# An antibody Fv against a Prevotella helix-turn-helix regulator

The surface covered by this antibody Fv was a patch of helices and connecting loops on a helix-turn-helix transcriptional regulator from Prevotella. Nothing was assayed: all structures and binding effects were predicted by a model.

Target sequence: MSRNENRKQIGKLLSHKREEKGITIEQLAIKTGLSETNLKRIEEGRYNIGVDMLMNIINALETKILLV

Starting Fv: VH: EVQLVQSGAEVKKPGESLKISCKGSGYTFTSHMVSWVRQMPGKGLEWMGFIHSGLDVINYAPSFQGQVTISADKSISTAYLQWSSLKASDTAMYYCARASSLKGIYTLTSWGQGTLVTVSS VL: DIQMTQSPSSLSASVGDRVTITCRASQSIFDELAWYQQKPGKAPKLLIYAASNLQSGVPSRFSGSGSGTDFTLTISSLQPEDFATYYCQQDAQSPYTFGQGTKVEIK

The predicted pose of the binder on its target:
Amino acid sequence: MSRNENRKQIGKLLSHKREEKGITIEQLAIKTGLSETNLKRIEEGRYNIGVDMLMNIINALETKILLV
Amino acid sequence: EVQLVQSGAEVKKPGESLKISCKGSGYTFTSHMVSWVRQMPGKGLEWMGFIHSGLDVINYAPSFQGQVTISADKSISTAYLQWSSLKASDTAMYYCARASSLKGIYTLTSWGQGTLVTVSS
Amino acid sequence: DIQMTQSPSSLSASVGDRVTITCRASQSIFDELAWYQQKPGKAPKLLIYAASNLQSGVPSRFSGSGSGTDFTLTISSLQPEDFATYYCQQDAQSPYTFGQGTKVEIK
Repeated sequence: MSRNENRKQIGKLLSHKREEKGITIEQLAIKTGLSETNLKRIEEGRYNIGVDMLMNIINALETKILLV
Repeated sequence: EVQLVQSGAEVKKPGESLKISCKGSGYTFTSHMVSWVRQMPGKGLEWMGFIHSGLDVINYAPSFQGQVTISADKSISTAYLQWSSLKASDTAMYYCARASSLKGIYTLTSWGQGTLVTVSS
Repeated sequence: DIQMTQSPSSLSASVGDRVTITCRASQSIFDELAWYQQKPGKAPKLLIYAASNLQSGVPSRFSGSGSGTDFTLTISSLQPEDFATYYCQQDAQSPYTFGQGTKVEIK
């Protein structure tokens, strides 16, 4: 799976979880300290984030990463 | 007109506590982040953290986490920065600044006048 | 953390000069960069947001450009009131780091 496909896959999962929890882009951006524009880029797979920022997003969504 | 008015200059000794304030007016206080910025004498600007009082979100720069406390009182539209035990190295000018009203843009569009904190024996 | 490196640290210029200050980010911040002006004893003032957008009330001699990692603030014709220190800041992600500043002095 290419780098773009990886980012798109992760971004889609983050977007789905955010919407599932009823959290707006604005709220999540503020909670994570990301700009709304960057958060949109992340959800669309257009911005590369490090593990620490990914975990900040996961924690702000009050969810977990599970390896199966 | 957006205004941020900070509390007056402080002269303190090491080990003392301090709480400085930043009162906002001319906008909906709970709708915008307020950031704190430190400037040590003769040095550049350092972003310390923000509070979004409407969402109860506080975000610290890692170097300031555990060193200061950022808080707010929504009922009087006031943000606070406080130390439990001041050090001489805390001597600096401290600014509060309000973030932009534009969604997804966190630039600091309005600044307080600054609070000079001097910590010396 | 995203590091912001300004160049030069200081410069001397004359009224009427074209002045260029650069800012480099340690990773892409797209256009999420602001420029501030600070005069001695005063709070900083926003000049440019989102790399190239002029803040209301700022003279048109100020302009910003760049995207990704390399950004430039230009003063097309330096005026007496422009002698100050200039800071870039990224607001793409917390902590919202500033550059170290560029002092513009009278030659």

HC and LC mark the antibody's heavy and light chains, each numbered sequentially. Every candidate was built from, and compared with, the incumbent, the best design up to that point.

## 1. LC Tyr96→Phe

Following LC Tyr96→Phe, the complex showed greatly improved predicted binding. The starting Fv had no reliable placement, whereas this CDR-L3 phenylalanine rested against target Gly33, in a loop. Removing the hydroxyl may have suited the close approach that a glycine allows. This candidate became the incumbent.

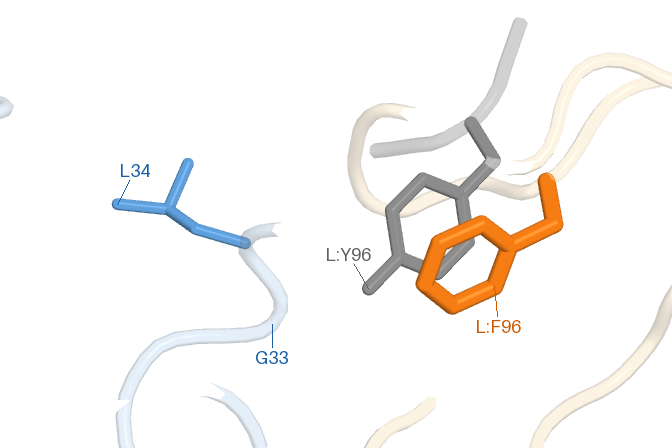
LC Tyr96→Phe beside target Gly33 and Leu34, with the old side chain gray, the new one orange and target residues blue. Dashes in these pictures mark polar contacts in a single prediction; the discussion ignores those that don't recur across predictions.

## 2. HC Val57→Pro and LC Phe30→Tyr

With HC Val57→Pro and LC Phe30→Tyr, expected affinity fell steeply. The valine, in CDR-H2, had touched target Ile30 and Lys31, and the phenylalanine, in CDR-L1, had lain against target Arg41. Afterward the Fv could not be placed with confidence. Either a strained backbone or the added hydroxyl could have been responsible, and both swaps were dropped.

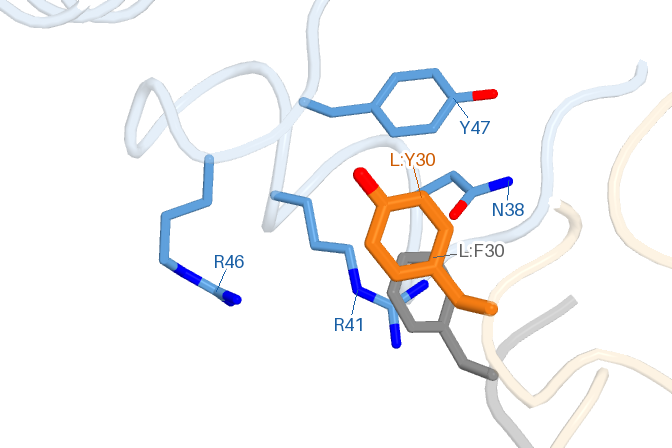
LC Phe30→Tyr with target Asn38, Arg41, Arg46 and Tyr47.

## 3. LC Ala92→Ile

The LC Ala92→Ile variant was predicted to be the stronger binder. This CDR-L3 position kept its main-chain hydrogen bond with target Ser35 and traded a backbone hydrogen bond to Asn38 for packing against that residue. Elsewhere, HC Tyr106 settled against target Ser35, and LC Glu32 gained a salt bridge with target Arg41. The larger side chain probably seated the loop better, and it was kept.

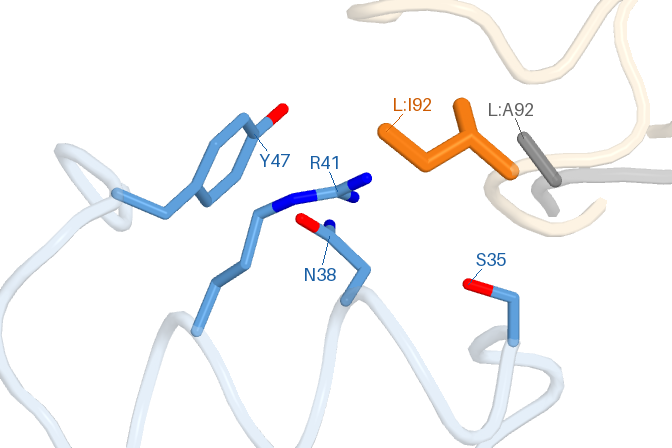
LC Ala92→Ile with target Ser35, Asn38, Arg41 and Tyr47.

## 4. LC Glu32→Asp

LC Glu32→Asp made modelled binding weaker. The CDR-L1 glutamate had hydrogen-bonded to target Ser35 and paired with Arg41. Aspartate, one methylene shorter, bonded to Ser35 and Thr37 but lost the salt bridge, suggesting that reach mattered. Glutamate stayed.

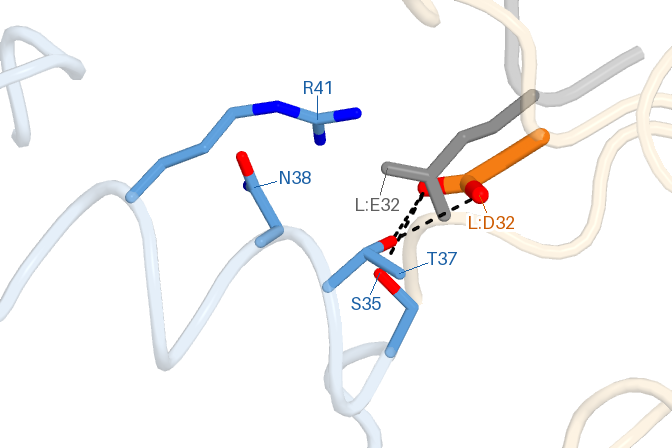
LC Glu32→Asp with target Ser35, Thr37, Asn38 and Arg41.

## 5. LC Phe30→Gln

After LC Phe30→Gln, predicted binding was impaired. The ring had lain against target Arg41 and Tyr47, while glutamine touched only Arg41. A flexible amide was probably a poor substitute for a flat aromatic face between these two, so the incumbent stood.

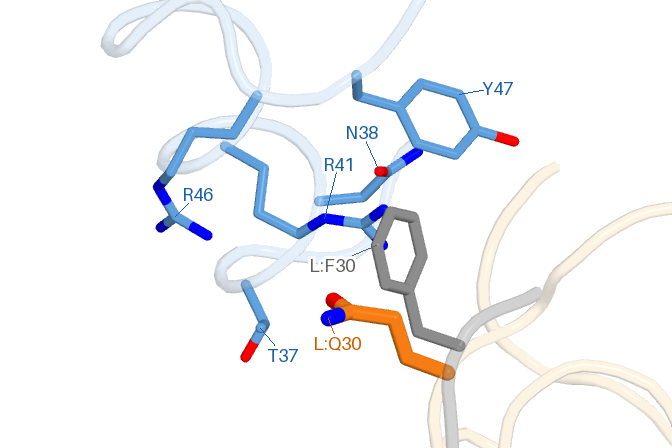
LC Phe30→Gln with target Thr37, Asn38, Arg41, Arg46 and Tyr47.

## 6. LC Ser94→Ala

With LC Ser94→Ala, expected affinity stayed about where it was. Both residues sat against target Gly33 and shared a main-chain hydrogen bond with it, so the hydroxyl at this CDR-L3 position seemed dispensable. Serine was retained.

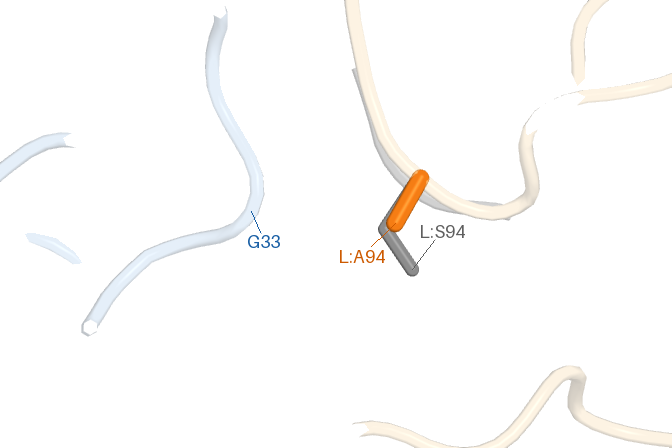
LC Ser94→Ala beside target Gly33.

## 7. LC Glu32→Asp and LC Ser94→Val

The variant carrying LC Glu32→Asp and LC Ser94→Val was by far the weaker binder in the model, and was discarded. Aspartate again reached target Ser35 and Thr37 but not Arg41. Valine preserved serine's contacts with target Gly33. Since aspartate alone had cost less, the branched valine probably added to the penalty, although its contacts did not show how.

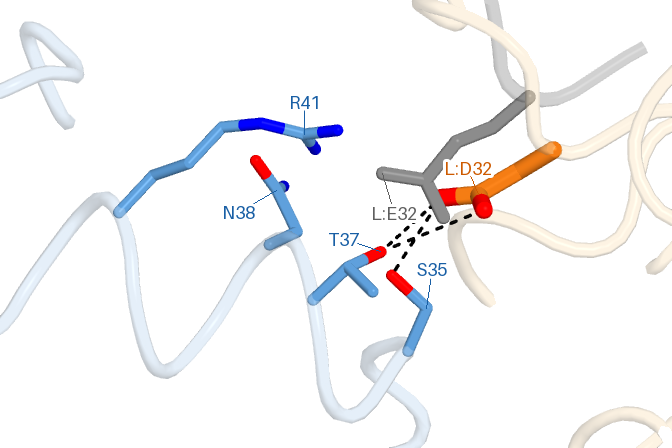
LC Glu32→Asp with target Ser35, Thr37, Asn38 and Arg41.

## 8. HC Ile105→Leu

HC Ile105→Leu made little difference to computed binding. The CDR-H3 isoleucine had touched target Glu36, and leucine also reached Glu26 and Ile30. That wider contact brought no evident benefit, and isoleucine remained.

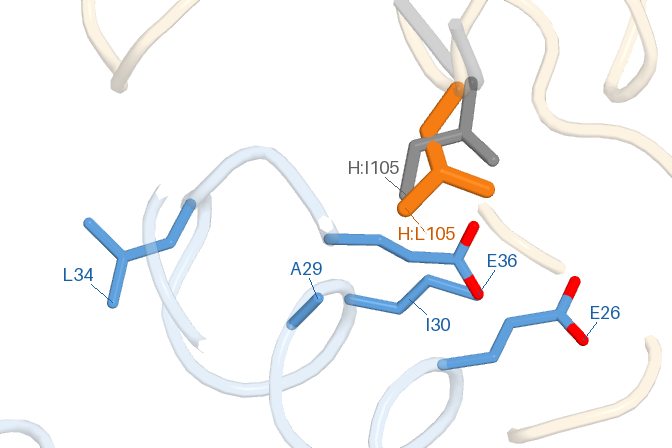
HC Ile105→Leu with target Glu26, Ala29, Ile30, Leu34 and Glu36.

## 9. LC Phe30→Glu and LC Gln93→His

Following LC Phe30→Glu and LC Gln93→His, predicted binding was severely impaired. Glutamate stayed against target Arg41 and formed a salt bridge with it, but lost Tyr47. Histidine, in CDR-L3, added target Leu34 to glutamine's contact with Met53. Losing the phenyl ring was a plausible cause, given candidate 5, but histidine may have contributed. Neither swap was kept.

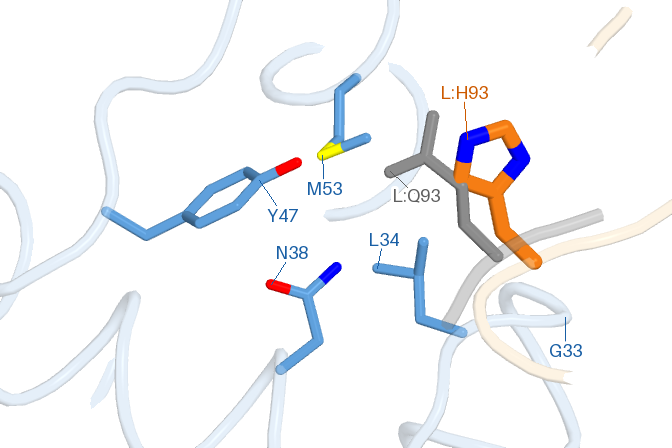
LC Gln93→His with target Gly33, Leu34, Asn38, Tyr47 and Met53.

## 10. HC Tyr106→Leu and LC Glu32→Thr

With HC Tyr106→Leu and LC Glu32→Thr, expected affinity dropped sharply, and no dependable binding arrangement emerged. The CDR-H3 tyrosine had covered target Gly33, Leu34 and Ser35 and hydrogen-bonded to the backbone of Ala29 and Leu34. The glutamate had held target Ser35 and Arg41. Leucine has no hydroxyl and threonine no charge, so two likely anchors went at once. The incumbent stood.

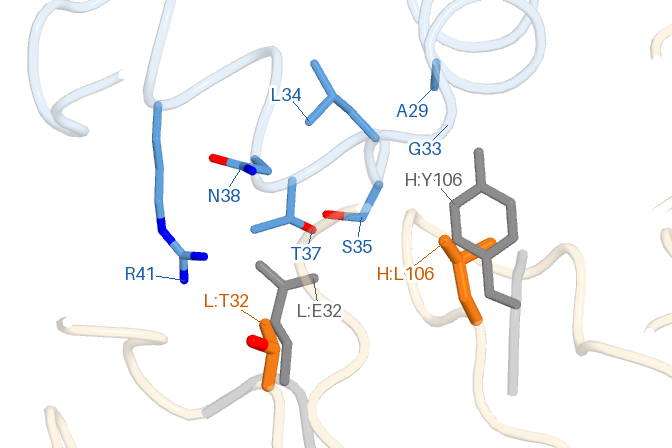
HC Tyr106→Leu and LC Glu32→Thr with target Ala29, Gly33, Leu34, Ser35, Thr37, Asn38 and Arg41.

## 11. HC Met33→Pro

The HC Met33→Pro variant was modelled as the stronger binder and became the incumbent. Like methionine, the CDR-H1 proline touched target Ile30, but now HC Ile105 and HC Tyr106 did too. The compact ring may have let these neighbors close around that hydrophobic helix residue.

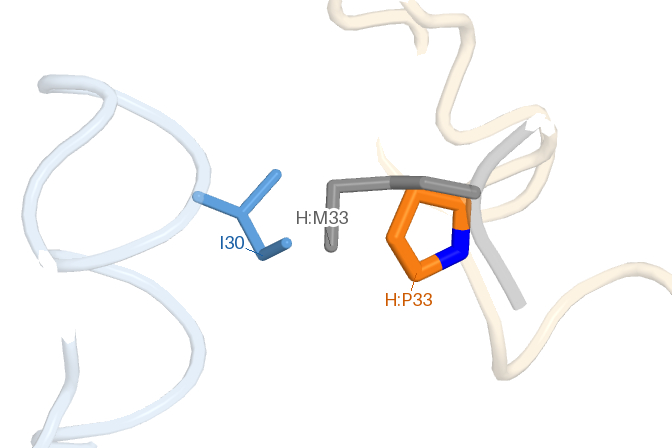
HC Met33→Pro beside target Ile30.

## 12. LC Glu32→Asp

On the new incumbent, LC Glu32→Asp made predicted binding weaker and was rejected. This time aspartate kept both the Ser35 hydrogen bond and the Arg41 salt bridge, and added target Thr37. A missing salt bridge therefore could not explain every aspartate result. The longer glutamate perhaps offered better geometry, but the contacts did not establish that.

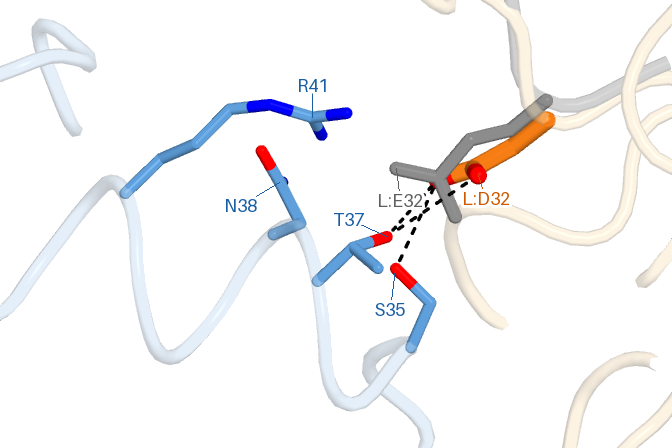
LC Glu32→Asp with target Ser35, Thr37, Asn38 and Arg41.

## 13. LC Asp91→Leu and LC Phe96→Met

Following LC Asp91→Leu and LC Phe96→Met, the complex showed improved predicted binding. Before and after, these CDR-L3 positions only grazed target Ser35 and Gly33, respectively. The contact changes lay in CDR-H3: HC Gly104 gained main-chain hydrogen bonds with target Glu36 and Thr37, and HC Tyr106 gained a hydrogen bond to Glu36 while losing its bond to the Ala29 backbone. HC Ile105 came away from target Ile30 and Glu36. The pair seemed to act indirectly by reseating that loop, and neither could be credited alone. Both were carried forward.

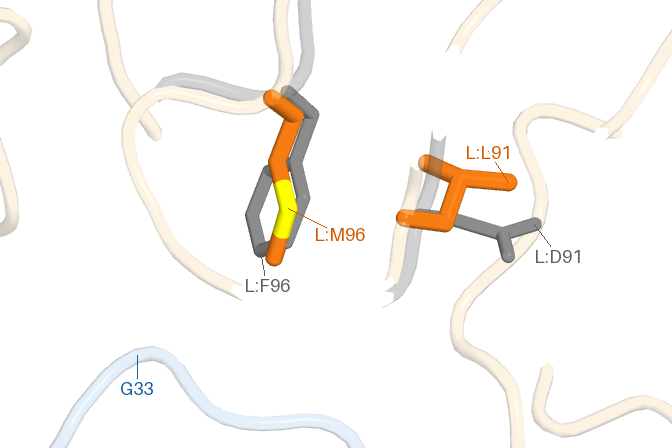
LC Phe96→Met and LC Asp91→Leu near target Gly33.

## 14. HC Ile105→Tyr and LC Met96→His

With HC Ile105→Tyr and LC Met96→His, expected affinity decreased greatly. Isoleucine had only brushed target Ser35 and Thr37, and methionine Gly33. Now tyrosine pressed on Ser35, histidine hydrogen-bonded to the Gly33 backbone, and HC Phe50 met Gly33 as well. However, HC Pro33 lost target Ile30, and HC Tyr106 lost its packing and hydrogen bond with Glu36. The new contacts apparently came at the expense of better ones, and the pair was dropped.

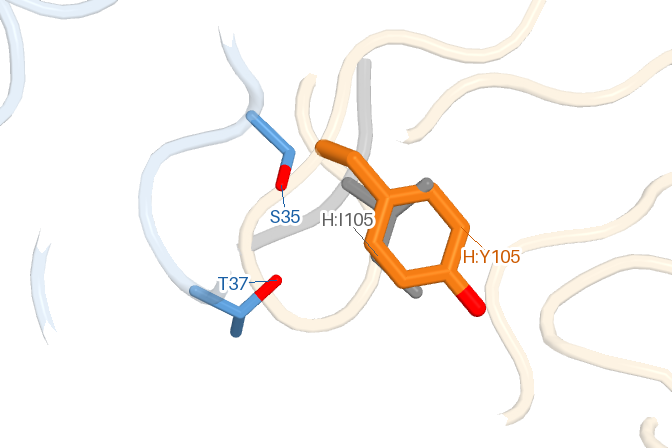
HC Ile105→Tyr with target Ser35 and Thr37.

## 15. HC Asn59→Asp

The HC Asn59→Asp variant was predicted to be the weaker binder and was not kept. Both CDR-H2 residues merely skimmed target Gly33, so the contacts gave no explanation. An unpaired charge near the interface may have been costly.

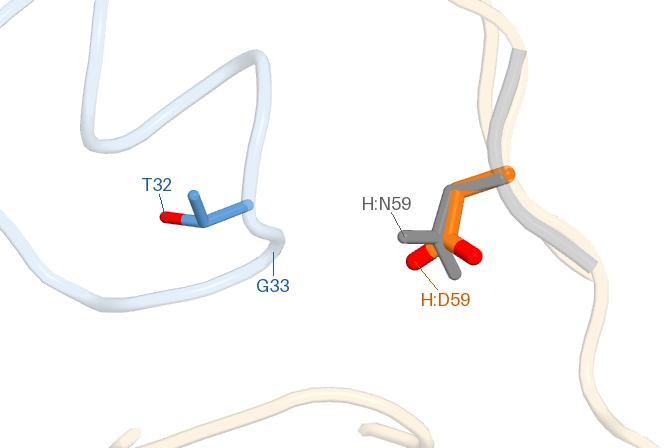
HC Asn59→Asp near target Thr32 and Gly33.

## The resulting design

Candidate 13 was the best overall, carrying HC Met33→Pro, LC Asp91→Leu, LC Ala92→Ile and LC Tyr96→Met, the last by way of phenylalanine. Its interface was modelled with confidence, and its predicted binding far exceeded the starting Fv's.

Final Fv: VH: EVQLVQSGAEVKKPGESLKISCKGSGYTFTSHPVSWVRQMPGKGLEWMGFIHSGLDVINYAPSFQGQVTISADKSISTAYLQWSSLKASDTAMYYCARASSLKGIYTLTSWGQGTLVTVSS VL: DIQMTQSPSSLSASVGDRVTITCRASQSIFDELAWYQQKPGKAPKLLIYAASNLQSGVPSRFSGSGSGTDFTLTISSLQPEDFATYYCQQLIQSPMTFGQGTKVEIK

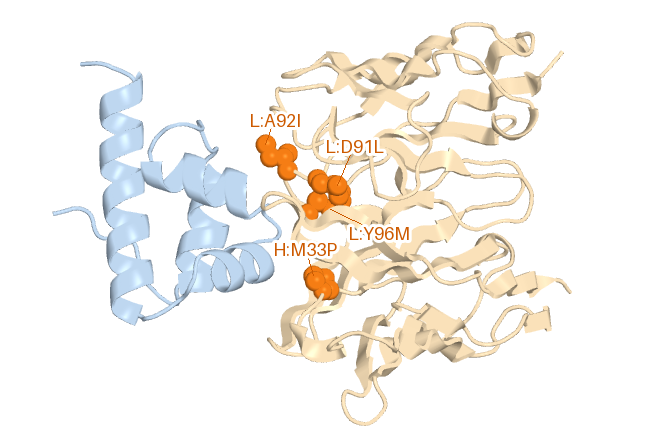
The final complex, with the target pale blue, the Fv pale orange and side chains that differ from the start as orange spheres.

## What this target wants

The predictions favored a largely hydrophobic enclosure for target Ile30, formed by HC Pro33, Phe50, His52, Leu55, Val57 and Tyr106. That tyrosine also supplied a hydrogen bond to target Glu36.

Along target Gly33 to Asn38, they favored main-chain pairing through LC Ser94, LC Ile92 and HC Gly104. Side chains did best when small at LC 94, larger and aliphatic at LC 92, and nonpolar at LC 96, with leucine at LC 91 tested only alongside methionine there.

Target Arg41 was best served by glutamate at LC 32, which also bonded to Ser35 and Thr37, and by phenylalanine at LC 30. That ring extended to target Tyr47, which LC Gln27 and LC Gln93 held by hydrogen bonds.

The predictions argued against shortening LC Glu32, making LC 30 polar, charging HC 59 and, less certainly, placing valine at LC 94. Extra contacts alone did not bring better predicted binding, particularly when the hold on target Ile30 and Glu36 loosened.